# Side-chain replacements in a minibinder against a DUF3889 protein

The target is a DUF3889 domain-containing protein from Bacillaceae: MNKLSKILSLSLLLCLMIMTMNFQNVKAQQPDYAKWGQMAIGEIKKKYADSEVTEYEYLGRTTVSNSKSRDTFDFVVKKNTEKNIVRVYVFFNPQTNQLINIQTKLIQQ

The starting binder has 72 residues: QSKKEKGEYYQVEYETPKGRIKFFFEFVPESKAKTEEERKKYLQKFVEELKKNGKIPKDSHKIKIVKSKFSQ

The binder's second strand pairs with a target strand, making backbone hydrogen bonds from Ile21, Phe23 and Phe25 to target Tyr58, Tyr56 and Thr54. The site also includes the target's acidic Glu55 and Glu57 and its helical Tyr33, Ile41 and Lys45.

All structures and changes in binding here are computed, not measured. Each mutant is made from, and compared with, the best design so far, called the reference.

## Lys64Tyr and Gln72Glu

Binder Lys64, on the third strand, grazes target Lys27, while the terminal Gln72 brushes target Lys45 and Val53. Would swapping in tyrosine and glutamate be an upgrade?

No, a predicted downgrade. The mutant has no reliable modelled placement, and such faint original contacts do not explain the loss.

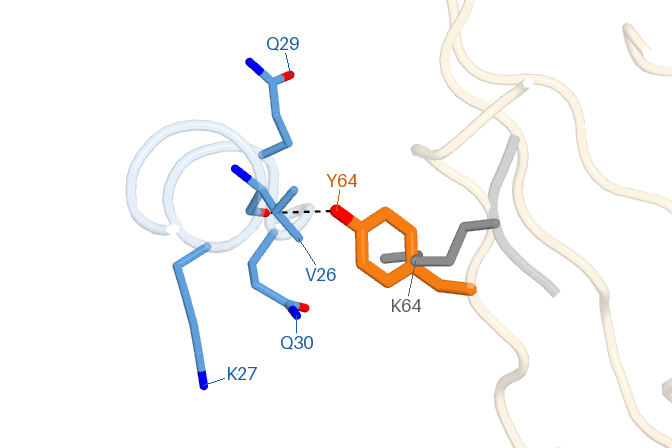
Lys64Tyr near target Lys27 and Gln30, with the old side chain gray, the new one orange and target residues blue. Here and below, any dashes link polar atoms that lie close in one sampled model; the description keeps to bonds found in a majority of the models.

## Arg20Phe and Gln72Met

Binder Arg20, on the pairing strand, forms a salt bridge with target Glu57 and lies against target Leu59; Gln72 is peripheral. Is binding preserved with phenylalanine and methionine?

No, predicted binding falls sharply, and no dependable complex emerges. Phenylalanine offers the acid no polar partner, a plausible cause, though the replacements are not separated.

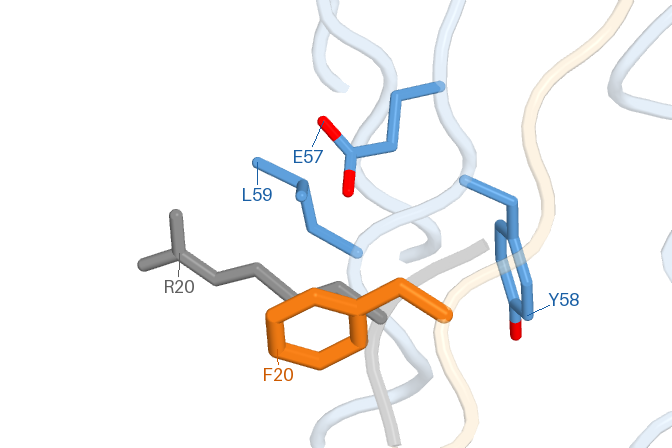
Arg20Phe beside target Glu57, Tyr58 and Leu59.

## Lys64Asn and Phe70Ile

Binder Lys64 hardly reaches the target, whereas the loop residue Phe70 rests on target Ile41 and Lys45. Will a mutant with asparagine and isoleucine bind worse?

Yes, it is predicted to. Its position on the target is uncertain, so contacts cannot show which replacement is responsible.

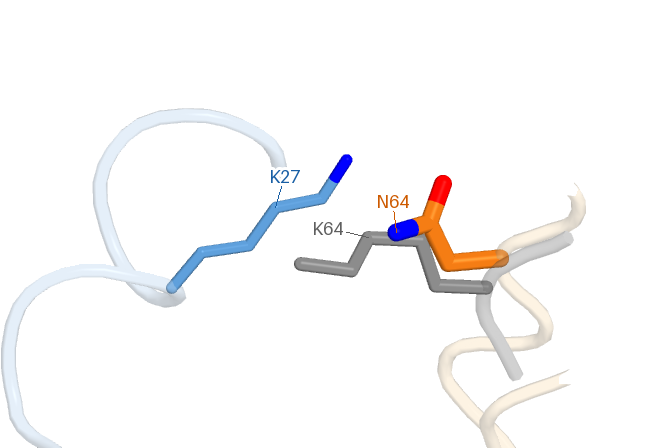
Lys64Asn near target Lys27, with the mutant laid onto the reference's pose.

## Phe25Leu

Binder Phe25, on the pairing strand, sits against target Val53, Thr54 and Tyr56. Might leucine make this a weaker binder?

Not weaker; far stronger in the prediction, and this mutant becomes the reference. Leu25 keeps the backbone bond and its contacts with target Val53 and Thr54. It leaves target Tyr56, which gains a hydrogen bond from binder Gln11. The smaller hydrophobic side chain may let neighboring residues settle more comfortably.

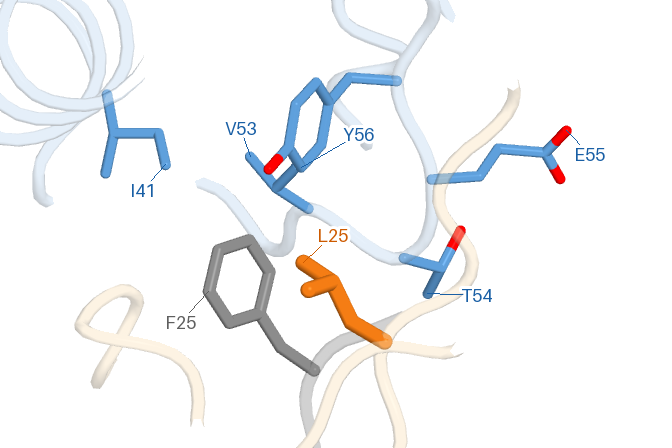
Phe25Leu among target Ile41, Val53, Thr54 and Tyr56.

## Leu25Asp and Lys69Gln

Binder Leu25 touches target Val53 and Thr54, and the loop residue Lys69 skims target Lys45. Any penalty from aspartate and glutamine?

Yes, a large computed penalty. The binder docks differently, with Asp25 salt-bridged to target Lys45 and Gln69 making no lasting contact. The new ion pair probably cannot repay the loss of hydrophobic contact and backbone pairing at position 25.

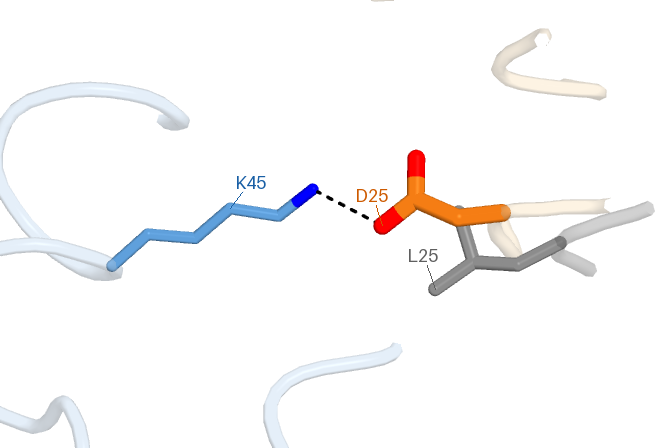
Leu25Asp and target Lys45, with the reference laid onto the new pose.

## Arg20Lys and Glu37Gln

Binder Arg20 pairs with target Glu57, while Glu37, in the binder's helix, has no regular target partner. Would lysine and glutamine be an upgrade?

No, a steep predicted downgrade, without a trustworthy bound structure. If the interface replacement is the cause, positive charge alone is insufficient at position 20, and shape or hydrogen-bond geometry may matter.

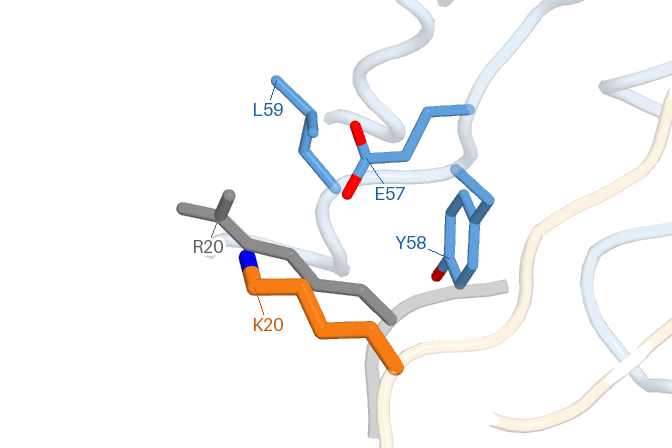
Arg20Lys by target Glu57 and Leu59, with the mutant laid onto the reference's pose.

## Phe23Ile and Leu25Met

Binder Phe23 lies mid-strand against target Tyr33, Tyr56 and Tyr58, and Leu25 meets target Val53 and Thr54. Is binding preserved with isoleucine and methionine?

Preserved and improved, by prediction, so both enter the reference. The binder shifts but keeps both backbone bonds. Ile23 touches target Tyr56 and Glu57, Met25 additionally reaches target Ile41 and Tyr56, and binder Gly19 and Ile21 pick up target Gln30. Isoleucine's preference for strands and methionine's flexible reach may both contribute.

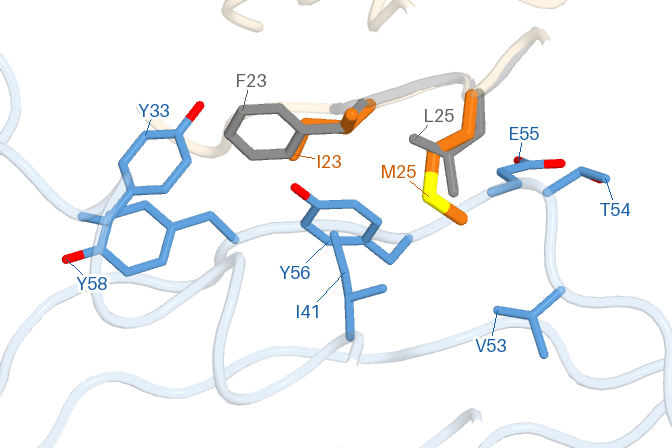
Phe23Ile and Leu25Met among target Tyr33, Ile41, Val53 and Tyr56, with the previous reference laid onto the new pose.

## Ile23Tyr

Binder Ile23 bonds to the backbone of target Tyr56 and also touches target Glu57. Is the tyrosine mutant going to bind worse?

Yes, far worse in the prediction, with no convincing docked arrangement. Phenylalanine was accommodated earlier, so the trouble may be the added hydroxyl, or a ring fitting poorly alongside Met25.

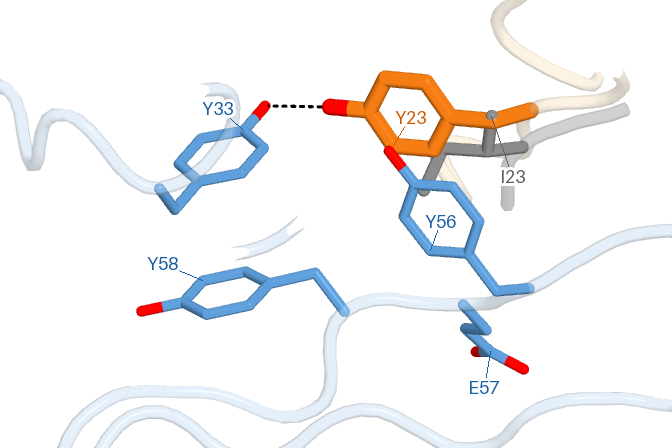
Ile23Tyr beside target Tyr33, Tyr56, Glu57 and Tyr58.

## Arg20His and Ser60Gln

Binder Arg20 still holds its salt bridge to target Glu57, and the loop residue Ser60 is off the interface. Might histidine and glutamine weaken binding?

They strengthen predicted binding, in fact, and this becomes the reference. His20 hydrogen-bonds to target Glu57 and stays against target Leu59, while Gln60 remains unengaged. A compact polar ring plausibly suits both target residues, although Gln60 could help indirectly.

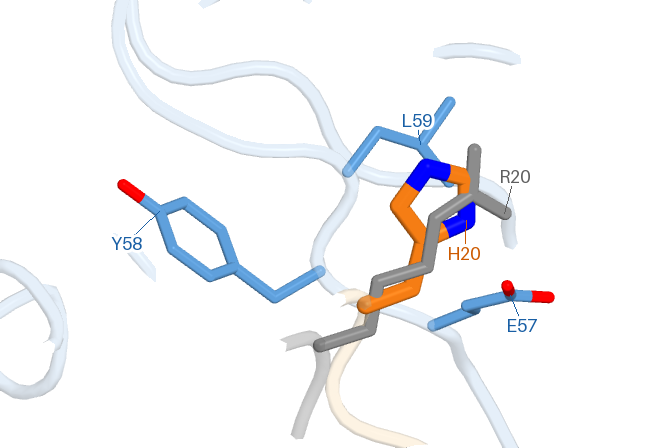
Arg20His beside target Glu57, Tyr58 and Leu59.

## Met25Leu and Lys69Pro

Binder Met25 spans target Ile41, Val53, Thr54 and Tyr56, and Lys69 now grazes target Gln38. Any penalty from leucine and proline?

None is predicted, and no bonus either, so the reference stays. In a shifted complex, Leu25 lacks the contacts with target Ile41 and Tyr56, but Pro69 meets target Gln38 and Ile41, and binder Phe70 adds contacts with target Lys45 and Val53. Gains and losses may cancel.

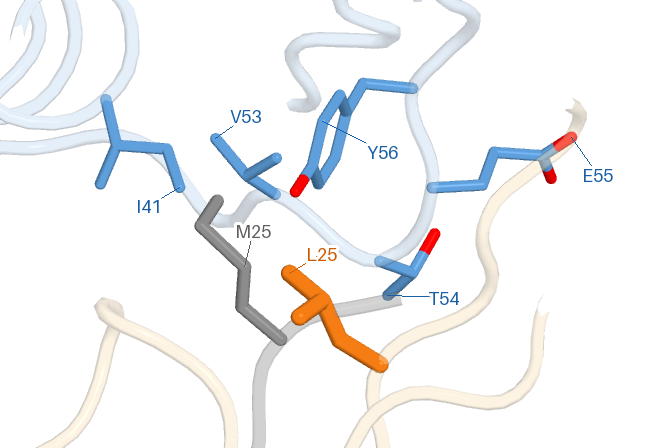
Met25Leu among target Ile41, Val53, Thr54 and Tyr56.

## Gln11Asp and His20Ser

Binder Gln11, on the first strand, hydrogen-bonds to target Tyr56, as His20 does to target Glu57. Suppose aspartate and serine take their places. Is that an upgrade?

No, a large computed downgrade, leaving the binding mode unresolved. Both shorter side chains may miss their partners, and aspartate adds negative charge near an acidic strand.

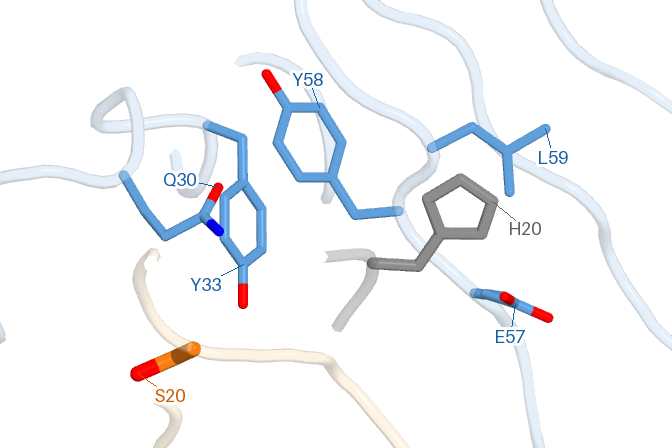
His20Ser near target Glu57, Tyr58 and Leu59, with the mutant laid onto the reference's pose.

## Glu13Lys and Ile23Tyr

Binder Glu13, on the first strand, hydrogen-bonds to target Tyr33, and Ile23 lies against target Tyr56. Is binding preserved with lysine and tyrosine?

No, modelled binding is reduced. Lys13 disengages, and Tyr23 takes over the bond to target Tyr33. The binder shifts and Met25 loses target Ile41 and Val53, suggesting that accommodating tyrosine costs hydrophobic contact nearby.

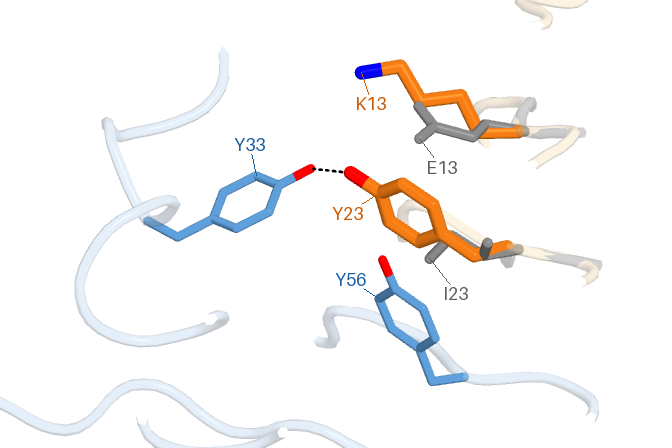
Ile23Tyr and Glu13Lys by target Tyr33 and Tyr56, with the reference laid onto the new pose.

## Phe24Tyr

Binder Phe24, on the pairing strand's other face, leans on target Glu55. Will the tyrosine mutant bind worse?

No, it is expected to bind about equally, and it is not kept. The ring still covers target Glu55, so the hydroxyl seems to matter little. Binder Lys22 gains a salt bridge to that acid, while Phe70 loses target Lys45.

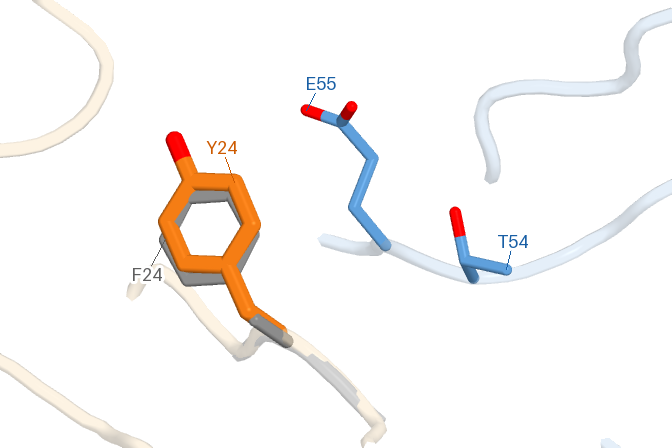
Phe24Tyr beside target Thr54 and Glu55.

## Phe24Thr and Phe70Trp

Binder Phe24 covers target Glu55, and Phe70 meets target Ile41 and Lys45. Might threonine and tryptophan make a weaker binder?

Yes, weaker by prediction. Thr24 only brushes target Thr54 and Glu55, and Trp70 lies on target Gln38 and Ile41. Losing the broad ring at 24 is a plausible cause, though tryptophan may share the blame.

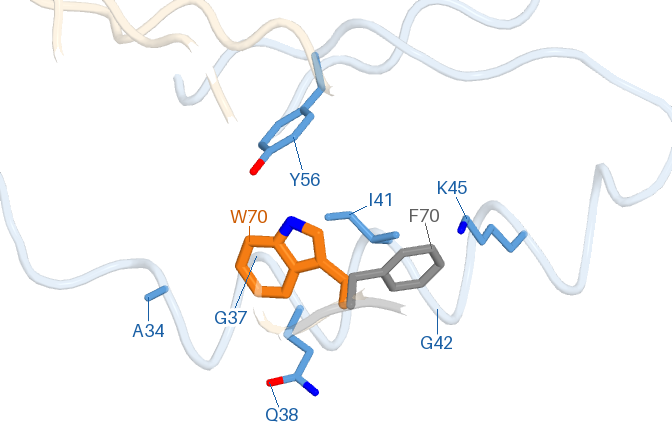
Phe70Trp near target Gln38, Ile41 and Lys45.

## Lys22Tyr and Ile23Glu

On the pairing strand, binder Lys22 lies along target Glu57, and Ile23 along target Tyr56. Any penalty from tyrosine and glutamate?

Yes, a heavy predicted one, and no credible complex is found. Removing a positive charge and adding a negative one probably suits this acidic strand poorly, and a hydrophobic side chain is lost at 23 too.

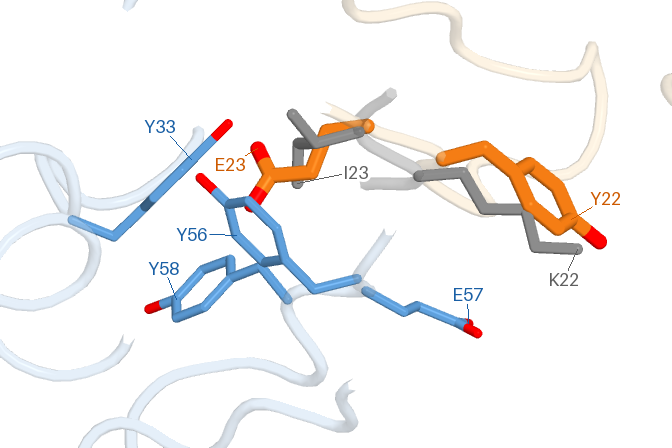
Ile23Glu and Lys22Tyr near target Tyr56 and Glu57, with the mutant laid onto the reference's pose.

## Phe24Leu and Phe70Leu

Binder Phe24 contacts target Glu55, and Phe70 contacts target Ile41 and Lys45. Would two leucines be an upgrade?

No, a computed downgrade. Leu24 still touches target Glu55, Leu70 moves to target Gln38, and binder Glu13 loses its bond to target Tyr33. Leucine may be an incomplete substitute for a flat ring at 24, but neither replacement is tested alone.

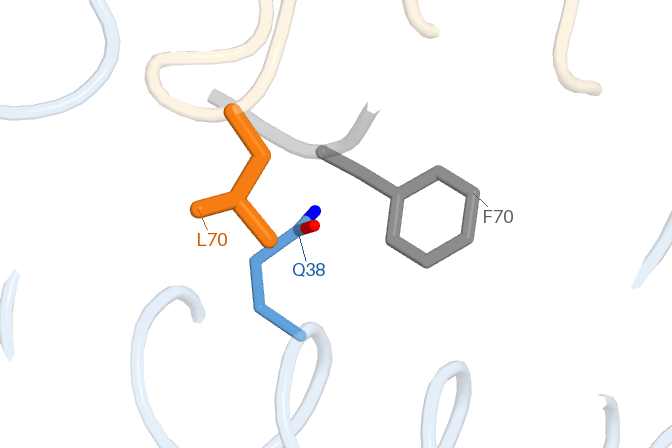
Phe70Leu by target Gln38, with the reference laid onto the new pose.

## Glu13Arg and Phe70Ala

Binder Glu13 bonds to target Tyr33, and Phe70 rests against target Ile41 and Lys45. Is binding preserved with arginine and alanine?

Yes, predicted binding is essentially preserved, and the reference stands. Arg13 only grazes target Tyr33, and Ala70 scarcely reaches target Gln38. Unless the replacements offset each other, the old contacts are dispensable, which points toward position 24 in the mutants that changed both 24 and 70.

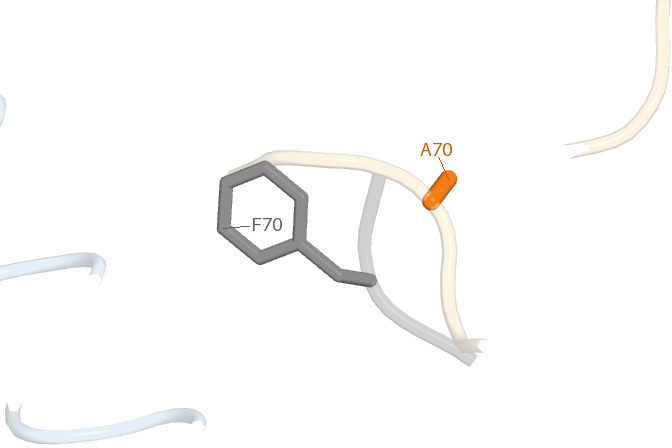
Phe70Ala, with the reference laid onto the new pose and no target residue close enough to draw.

## What the predictions favor

The best design carries Arg20His, Phe23Ile, Phe25Met and Ser60Gln, and is predicted to bind far better than the start: QSKKEKGEYYQVEYETPKGHIKIFMEFVPESKAKTEEERKKYLQKFVEELKKNGKIPKDQHKIKIVKSKFSQ

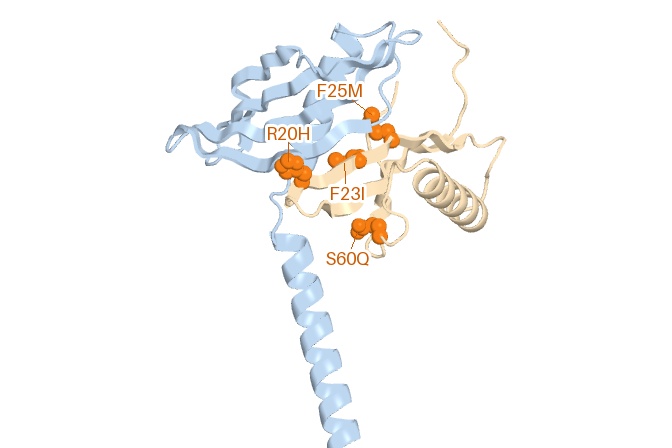
The final complex, with the target pale blue, the binder pale orange and side chains that differ from the start as orange spheres.

The predictions favor a binder whose residues 21, 23 and 25 pair with the target's strand and carry hydrophobic side chains: isoleucine at 21 (never varied) and 23, and leucine or methionine rather than phenylalanine at 25. Position 20 does best with histidine, followed by arginine, both engaging target Glu57 and Leu59. Position 24 appears to prefer an aromatic ring over target Glu55, and Gln11 seems worth keeping for its bond to target Tyr56. Positions 13 and 70 look less essential.

The predictions disfavor tyrosine at 23. On the less direct evidence of paired replacements, they also disfavor acids at 11, 23 or 25, threonine or leucine at 24, and phenylalanine, lysine or serine at 20.